# Fitting a nanobody to a patch of helix and strand

How does a binder hold a surface where oily and charged side chains lie side by side? That was the problem posed by this site on an 8.6 kDa protein, a patch built from helices, strands and the loops between them. Nonpolar groups generally benefit from being covered, while polar groups need new partners for any water they give up.

The target sequence: MTKYLVEICTFHGPTRQRRWHRVHQGGSRVECQRWVEELVAVFPTEEEARRSFGLTRERARQVYRIRGVRA

The binder was a nanobody, numbered here sequentially along its chain, and it started as: QVQLVESGGGLVQAGGSLRLSCAASGRSFRFYEMGWFRQAPGKEREFVAAINHSGDTTYYADSVKGRFTISRDNAKNTVYLQMNSLKPEDTAVYYCAAKIVGPLTGDEGGYAYWGQGTQVTVSS

Modelled complex:
Amino acid sequence: MTKYLVEICTFHGPTRQRRWHRVHQGGSRVECQRWVEELVAVFPTEEEARRSFGLTRERARQVYRIRGVRA
Amino acid sequence: QVQLVESGGGLVQAGGSLRLSCAASGRSFRFYEMGWFRQAPGKEREFVAAINHSGDTTYYADSVKGRFTISRDNAKNTVYLQMNSLKPEDTAVYYCAAKIVGPLTGDEGGYAYWGQGTQVTVSS
């Protein structure tokens, strides 16, 4: 059975090395994509998104990935 | 937006127990990591406990580990702090705080939303 992970990118150290962290797991790519869109919808304004993440809502969608893994 | 309201504080004797509750408004609660912080008079606010958005991961300050338990009920939009074996040094205003699960690129890692606090007083 394939499981799907939603992962978020962070940057670490003086070289800003990219690292991925799991924040959600789902049974399908479609469910995981919906989860990401629901999360992004939490930011009702660009100002609130910048205050909470230092990012715009559009950029917030770009720091997630969905990755399939064998169970 | 999320609004947070703490309750359950009060006066208790050393060795006693209290349970704090934090009610969150809104349908987005399931996307928030939650934390409890405390501030005693004349001191800086300090971390007490945190729980991730799903409830499956918790963290505690060393001073409360083994005595306090954080939990959440996402169906009720509520976070709890069970405080056992209370000591006078646990006396403080306790704050519930939230930060969204999300990108950490450029993120300061801080909690964006805070309650007004609830007083806990532990007498000797």
């Amino acid at each position: 059975m394939t499981k799907y992970l939603v992962e978020i990118c962070t940057f670490h150290g003086p070289t800003r090395q990219r690292r991925w962290h799991r924040v959600h797991q789902g049974g399908s790519r479609v469910e995981c994509q919906r989860w990401v869109e629901e999360l992004v919808a939490v930011f009702p304004t660009e100002e609130e998104a910048r205050r909470s993440f230092g990012l715009t809502r559009e950029r917030a969608r770009q720091v997630y990935r969905i990755r399939g893994v064998r169970a | 937006q999320v609004q947070l309201v703490e309750s359950g504080g009060g006066l208790v004797q050393a060795g006693g127990s209290l349970r704090l509750s934090c009610a969150a408004s809104g349908r987005s609660f399931r996307f928030y990591e939650m934390g409890w912080f405390r501030q005693a008079p004349g001191k800086e606010r300090e971390f007490v406990a945190a729980i991730n958005h799903s409830g499956d991961t918790t963290y505690y300050a060393d001073s409360v580990k083994g005595r306090f338990t954080i939990s959440r009920d996402n169906a009720k939009n509520t976070v709890y702090l069970q405080m056992n074996s209370l000591k006078p040094e646990d006396t403080a205003v306790y704050y519930c705080a939230a930060k969204i699960v999300g990108p950490l690129t450029g993120d300061e890692g801080g909690y964006a939303y805070w309650g007004q606090g609830t007083q806990v007083t532990v007498s000797s």

All structures and binding effects were computed, and none was measured. Each step made one or two substitutions in the working design, the best one up to that point, and was compared with it.

## CDR2 and the target's strand

Step 1 combined H53->N/A112->R, in the nanobody's CDR2 and CDR3. The starting design could not be placed reliably on the target, so neither old residue had known contacts. The result was a predicted gain, and the pair entered the working design. N53 formed a hydrogen bond to the backbone of the target's V23, on a strand. R112 lay against the target's helical R51 and hydrogen-bonded to its backbone. Backbone groups offer fixed points for polar side chains, so either bond may have helped settle the pose, but the credit could not be divided.

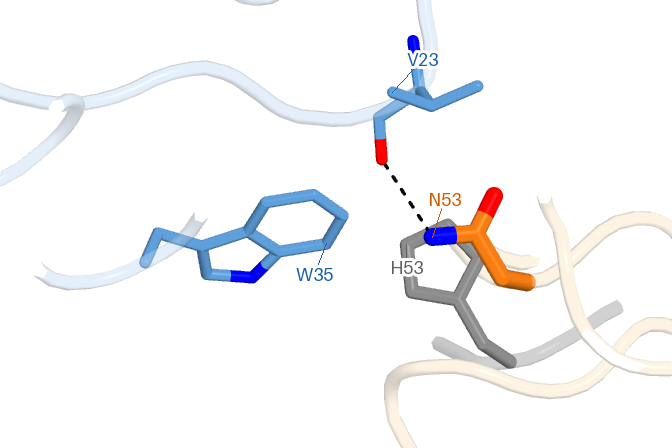
H53->N near the target's V23 and W35, with the old side chain in gray, the new one in orange and target residues in blue. These views use one predicted model apiece and draw its polar contacts as dashes; only those that persist from model to model count as bonds in the text.

Step 2, N53->Q, lengthened the amide side chain that had bonded to the backbone of the target's V23. This brought a predicted loss. Q53 rested on V23 without the hydrogen bond, although the nanobody's N52 picked up one to the backbone of the target's R22. The extra methylene probably put the amide out of register with its partner, and N53 stayed.

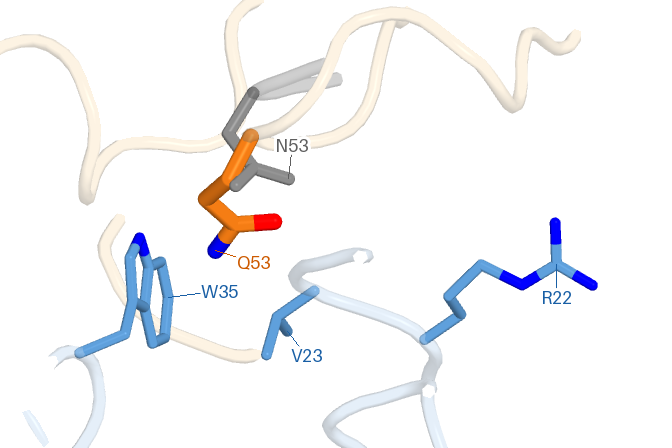
N53->Q beside the target's R22, V23 and W35.

## CDR1 and the helix face

In step 3, F31->I replaced a CDR1 ring that had covered the target's W35, E38, L39 and V42, all along one face of a helix. The predicted loss was large, and the variant had no dependable pose. Isoleucine is also hydrophobic, so greasiness alone seemed insufficient. A broad, flat ring could presumably span successive helical turns in a way that a shorter, branched side chain could not.

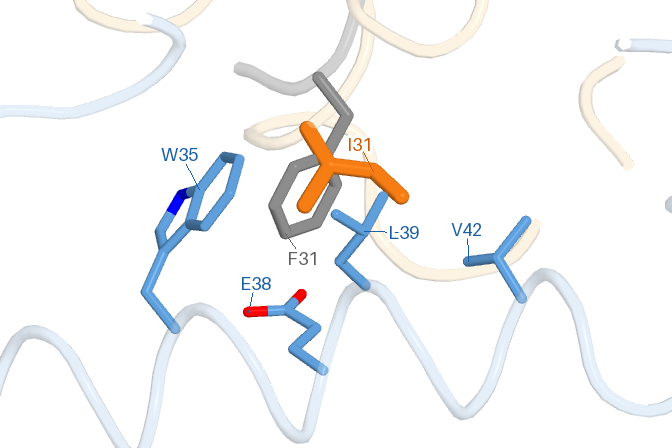
F31->I with the target's W35, E38, L39 and V42.

Step 4 paired R30->H/Y113->N. The nanobody's R30 had formed a salt bridge with the target's E38, and Y113, in CDR3, had grazed the target's F43. Predicted binding was essentially unchanged, so the working design remained as it was. H30 only brushed the target's W35, and N113 had no lasting contact. The salt bridge may have been worth little, as is common for ion pairs exposed to water, though the two substitutions could also have offset each other.

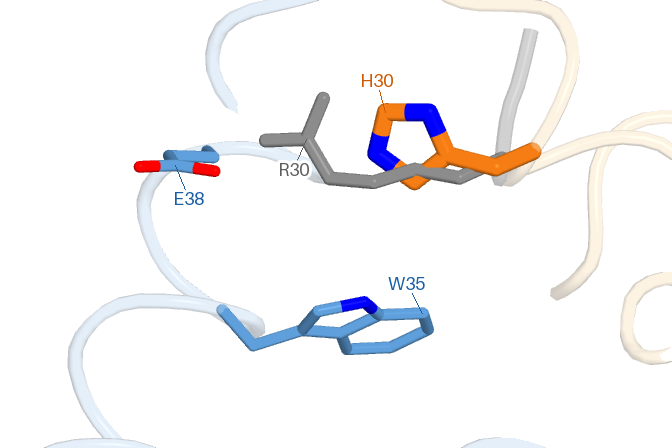
R30->H near the target's W35 and E38.

Step 5 was Y32->I, at a CDR1 position in only light contact with the target's V42 and F43. A predicted loss followed, and the complex could no longer be modelled with confidence. Such faint contacts did not readily explain this. The tyrosine may have supported the shape of the nanobody's own loops.

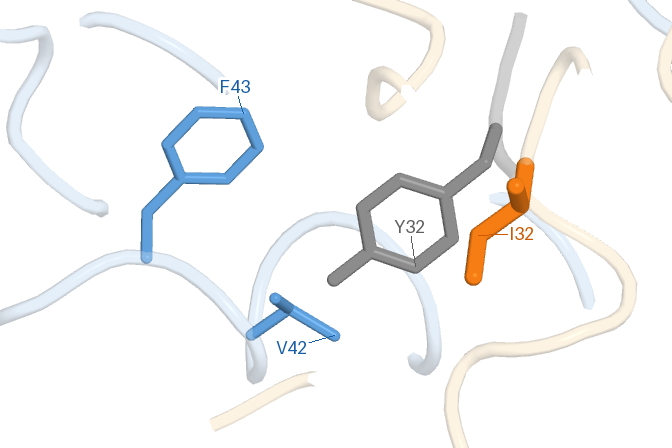
Y32->I beside the target's V42 and F43.

With F31->H, step 6 put a different ring where phenylalanine had lain across the target's W35, E38, L39 and V42. It came out as a predicted loss, smaller than the one with isoleucine, and again the pose was uncertain. Histidine's flat shape may have preserved something, but its smaller, more polar ring was probably a poorer cover for tryptophan, leucine and valine.

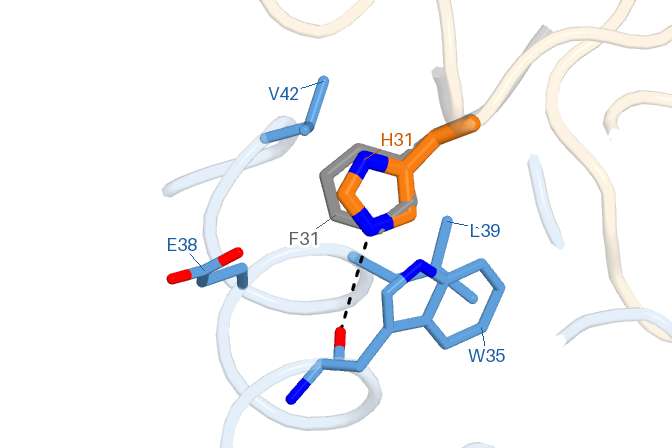
F31->H with the target's W35, E38, L39 and V42.

Step 7 made F31->R/G106->L, changing the same helix-covering phenylalanine along with a CDR3 glycine that had no stable contact with the target. The pair produced a large predicted loss and left no trustworthy pose. Arginine could in principle pair with the target's E38, but it would also bring charge onto a mostly nonpolar face. Leucine may separately have restricted the loop, so the cause remained unresolved.

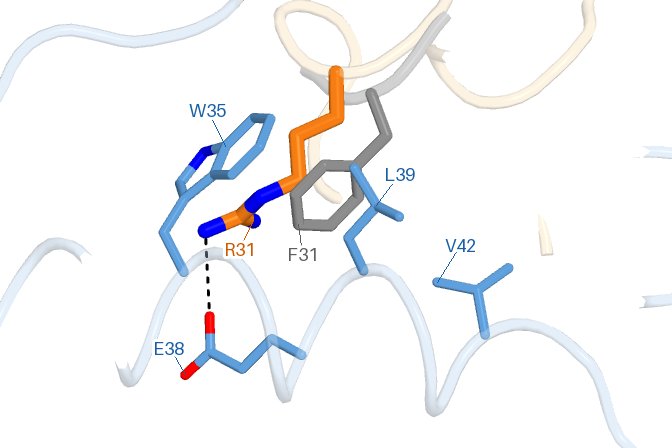
F31->R with the target's W35, E38, L39 and V42.

Step 8 joined F31->K/P103->I. While the nanobody's F31 had sat on the helix, P103 in CDR3 had nestled against the target's F53, L55 and V63. Here too the predicted loss was large, with no clear placement of the binder. Lysine lacked the ring's broad surface, and isoleucine lacked proline's hold on the backbone. Either could have been responsible, and the working design kept both original residues.

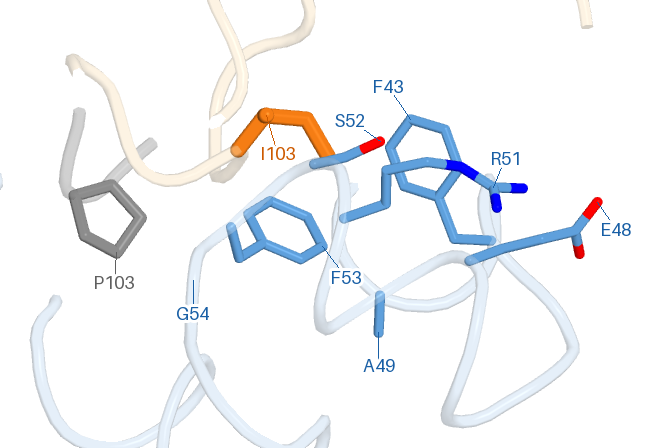
P103->I, with the variant laid onto the earlier design's pose, shown with the target's F43, E48, A49, R51, S52, F53 and G54.

## CDR3 and the neighboring CDR1 loop

Step 9, G109->E, added an acid at a CDR3 position that had no persistent target contact. The prediction showed neither gain nor loss, and the substitution was not kept. E109 found no steady partner either, which suggested that it simply faced the water.

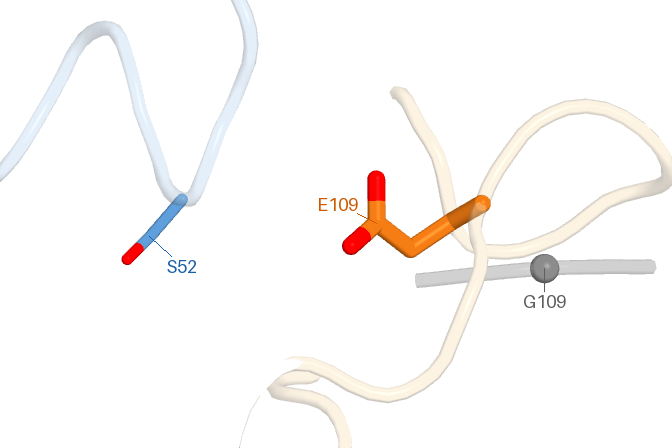
G109->E with the target's S52.

In step 10, V101->W put the largest side chain in place of a CDR3 valine that had leaned on the target's V23 and L39. The outcome was a predicted loss, and the pose became unreliable. The space between the target's strand and helix was probably too tight for an indole ring, however suitable its hydrophobic character.

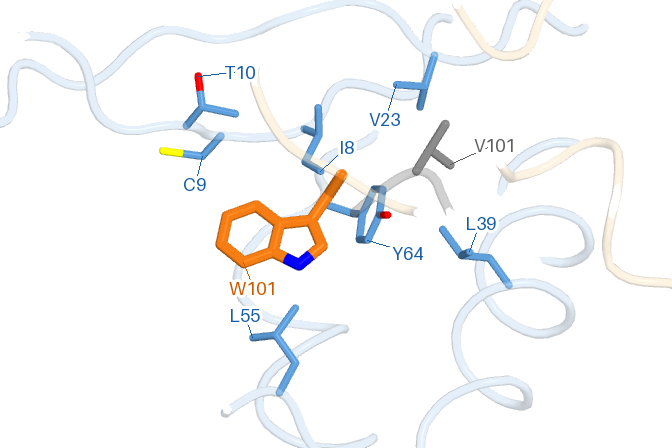
V101->W among the target's I8, C9, T10, V23, L39, L55 and Y64.

Step 11 trimmed two nanobody side chains through S28->G/I100->V. S28 in CDR1 had rested on the target's V42, and I100 in CDR3 had sat among the target's L39, F43, S52 and F53. Together they gave a large predicted gain, and both joined the working design.

G28 only skimmed V42, while V100 kept the same neighbors as isoleucine. Elsewhere, the nanobody's Y32 settled onto the target's F43, Y113 came against the target's R51, and the backbone of R112 hydrogen-bonded to that same arginine. The nanobody's V101 gave up its contact with the target's L39. One reading was that less bulk, or glycine's extra flexibility, let the loops seat more closely. Neither substitution was tested alone.

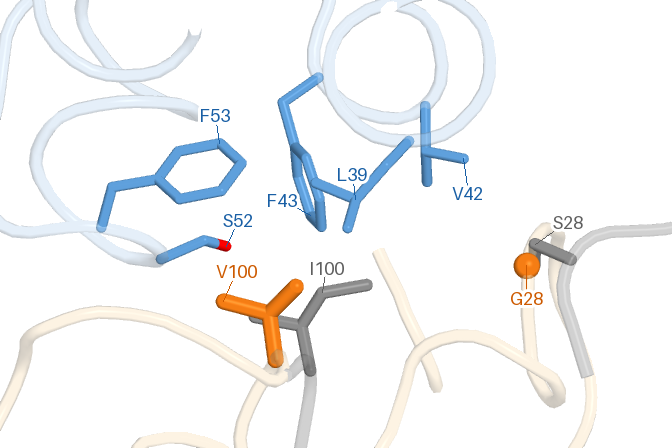
S28->G/I100->V with the target's L39, V42, F43, S52 and F53.

Step 12 tried V101->P. By then the nanobody's valine touched the target's V23, and its backbone hydrogen-bonded to the target's Y64. This yielded a predicted gain, and proline was carried forward. P101 kept both interactions and also reached the target's W35 and L39.

The effects spread along the interface. The nanobody's R27 bonded to the backbone of the target's V42, and P103 moved onto the target's T10 and H21, leaving L55. The nanobody's V100 lost touch with the target's L39, as did L104 with the target's F53. Proline's compact ring probably fitted where tryptophan had not, and it may also have held CDR3 in a suitable bend.

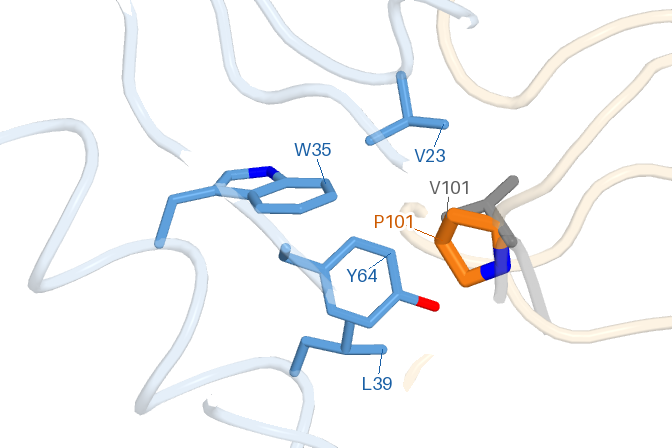
V101->P with the target's V23, W35, L39 and Y64.

Step 13 replaced two nanobody glycines with G28->F/G102->I. G28 had grazed the target's V42, and G102 in CDR3 had brushed the target's I8 and V23. A large predicted loss resulted, with no credible pose. Light contact at a glycine need not mean spare room: the backbone may already lie close to the target, or adopt angles that other residues resist. Either position could have suffered in this way.

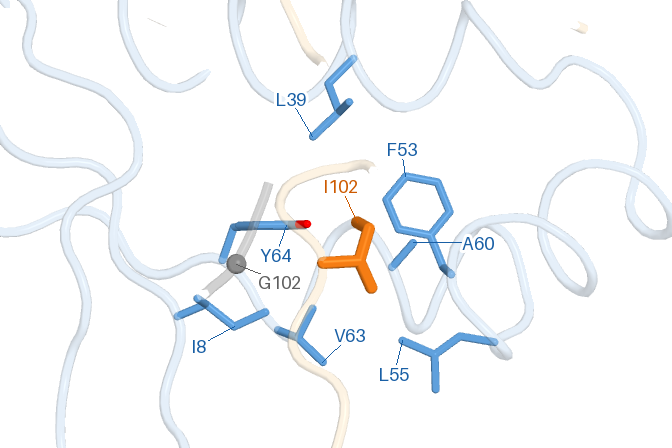
G102->I, with the variant laid onto the earlier design's pose, shown with the target's I8, L39, F53, L55, A60, V63 and Y64.

Step 14 repeated G109->E in the updated working design, where the glycine still had no regular contact with the target. Once again predicted binding held level, and glycine stayed. E109 remained without a partner, and a new contact between the nanobody's P101 and the target's Y64 brought no evident benefit. Position 109 appeared to lie outside the interface in both backgrounds.

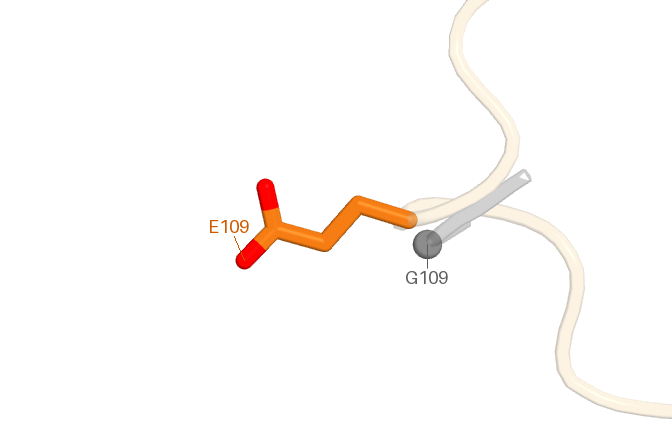
G109->E, with no target residue close enough to be drawn.

## Around the target's F43, strand and helices

Step 15, Y32->R, changed the nanobody tyrosine that now lay against the target's F43. It registered a large predicted loss. R32 still touched F43, so the contacts alone did not account for the result. Since isoleucine had also fallen short here, the position seemed to favor an aromatic ring, whether for meeting F43 or for bracing the nanobody's loops.

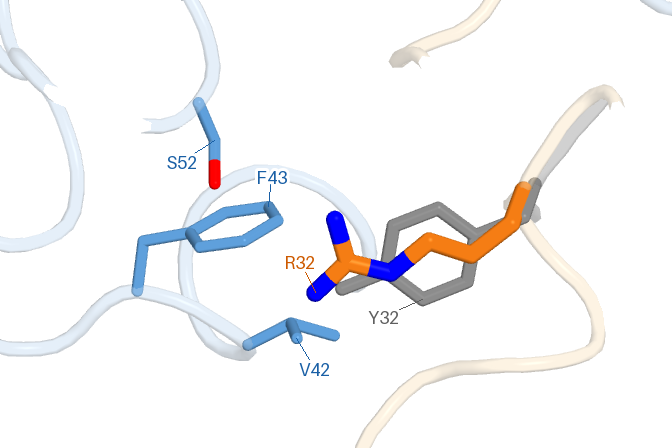
Y32->R with the target's V42, F43 and S52.

In step 16, E33->D shortened a CDR1 acid that had been in marginal contact with the target's V23. There was a predicted gain, and D33 became part of the working design. It made no steady target contact, so no new interaction explained the improvement. Drawing a negative charge back from a nonpolar valine may have lowered the cost of shedding water.

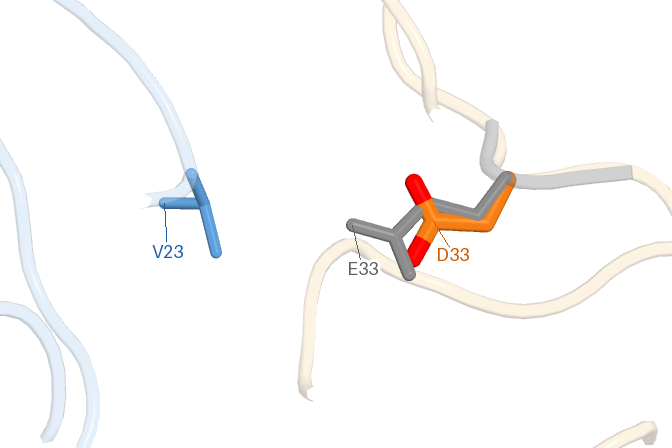
E33->D near the target's V23.

Step 17 was T57->V, exchanging a hydroxyl for a methyl at a CDR2 residue that just reached the target's R22. The predicted effect was neutral, and threonine was retained. V57 touched R22 just as lightly, suggesting that the hydroxyl had contributed little at this edge of the site.

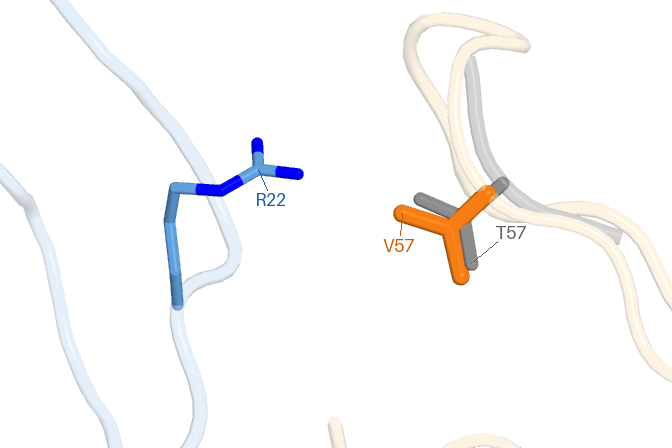
T57->V beside the target's R22.

Step 18 combined F31->V/R112->F. The nanobody's F31 had covered the target's W35, E38, L39 and V42, while R112 had bonded to the backbone of the target's R51 and rested on S52. The combination led to a large predicted loss and was set aside.

V31 retained W35, E38 and L39 but not V42. F112 made no such hydrogen bond and lay instead against the target's P44, E48, A49 and F53. The nanobody's R30 came onto the target's W35 and E38, and Y32 slid from the target's F43 to V42. The nanobody's Q1 left the target's E48, and D56 lost its salt bridge with the target's R22. The binder had apparently shifted, and the new packing did not make up for what was lost, though neither substitution could be blamed alone.

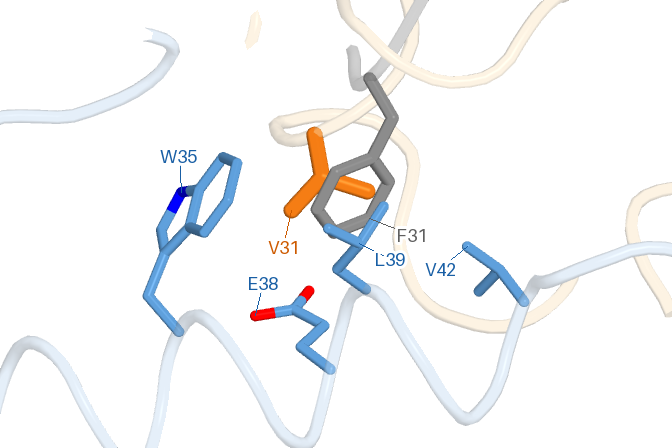
F31->V with the target's W35, E38, L39 and V42.

## The whole interface

The best design overall was the one from step 16, carrying S28->G/E33->D/H53->N/I100->V/V101->P/A112->R. It showed a large predicted gain over the start, and its interface was modelled with confidence.

Its sequence: QVQLVESGGGLVQAGGSLRLSCAASGRGFRFYDMGWFRQAPGKEREFVAAINNSGDTTYYADSVKGRFTISRDNAKNTVYLQMNSLKPEDTAVYYCAAKVPGPLTGDEGGYRYWGQGTQVTVSS

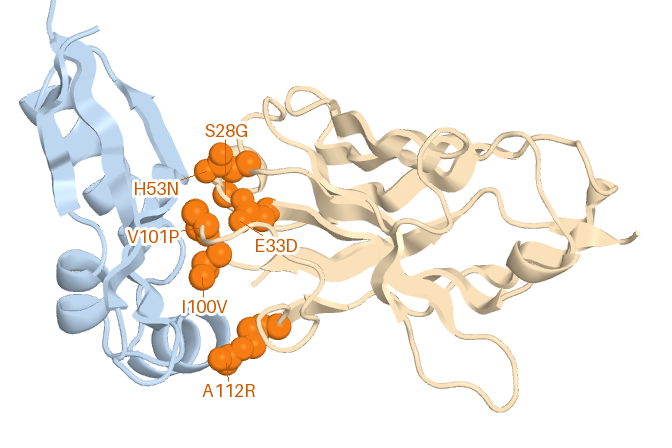
The whole final complex, with the target in pale blue, the binder in pale orange and the side chains that differ from the start as orange spheres.

What did this target want from a binder? The predictions favored a nonpolar center with closely fitted shapes. The nanobody's F31 covered the target's helix from W35 to V42, and Y32 met the target's F43; every variant lacking either ring was a predicted loss. In CDR3, compact residues were preferred: V100 against the target's F43, S52 and F53, P101 against its V23, W35 and L39, and P103 against its T10 and H21.

Around that center, the favored design placed polar side chains on the target's backbone, with N53 reaching V23, R27 reaching V42 and R112 reaching R51. The nanobody's Y113 added packing and a hydrogen bond at the target's S52. Salt bridges ran from the nanobody's R30 and D56 to the target's E38 and R22, although the first appeared dispensable and the second was never tested directly.

The predictions argued against bulk at nanobody position 101, a longer amide at 53, the longer acid at 33, and filling the glycines at 28 and 102 together. They were indifferent to the substitutions tried at 57 and 109. Above all, they favored keeping the two CDR1 rings, with small side chains nearby that seemed to let the loops sit close.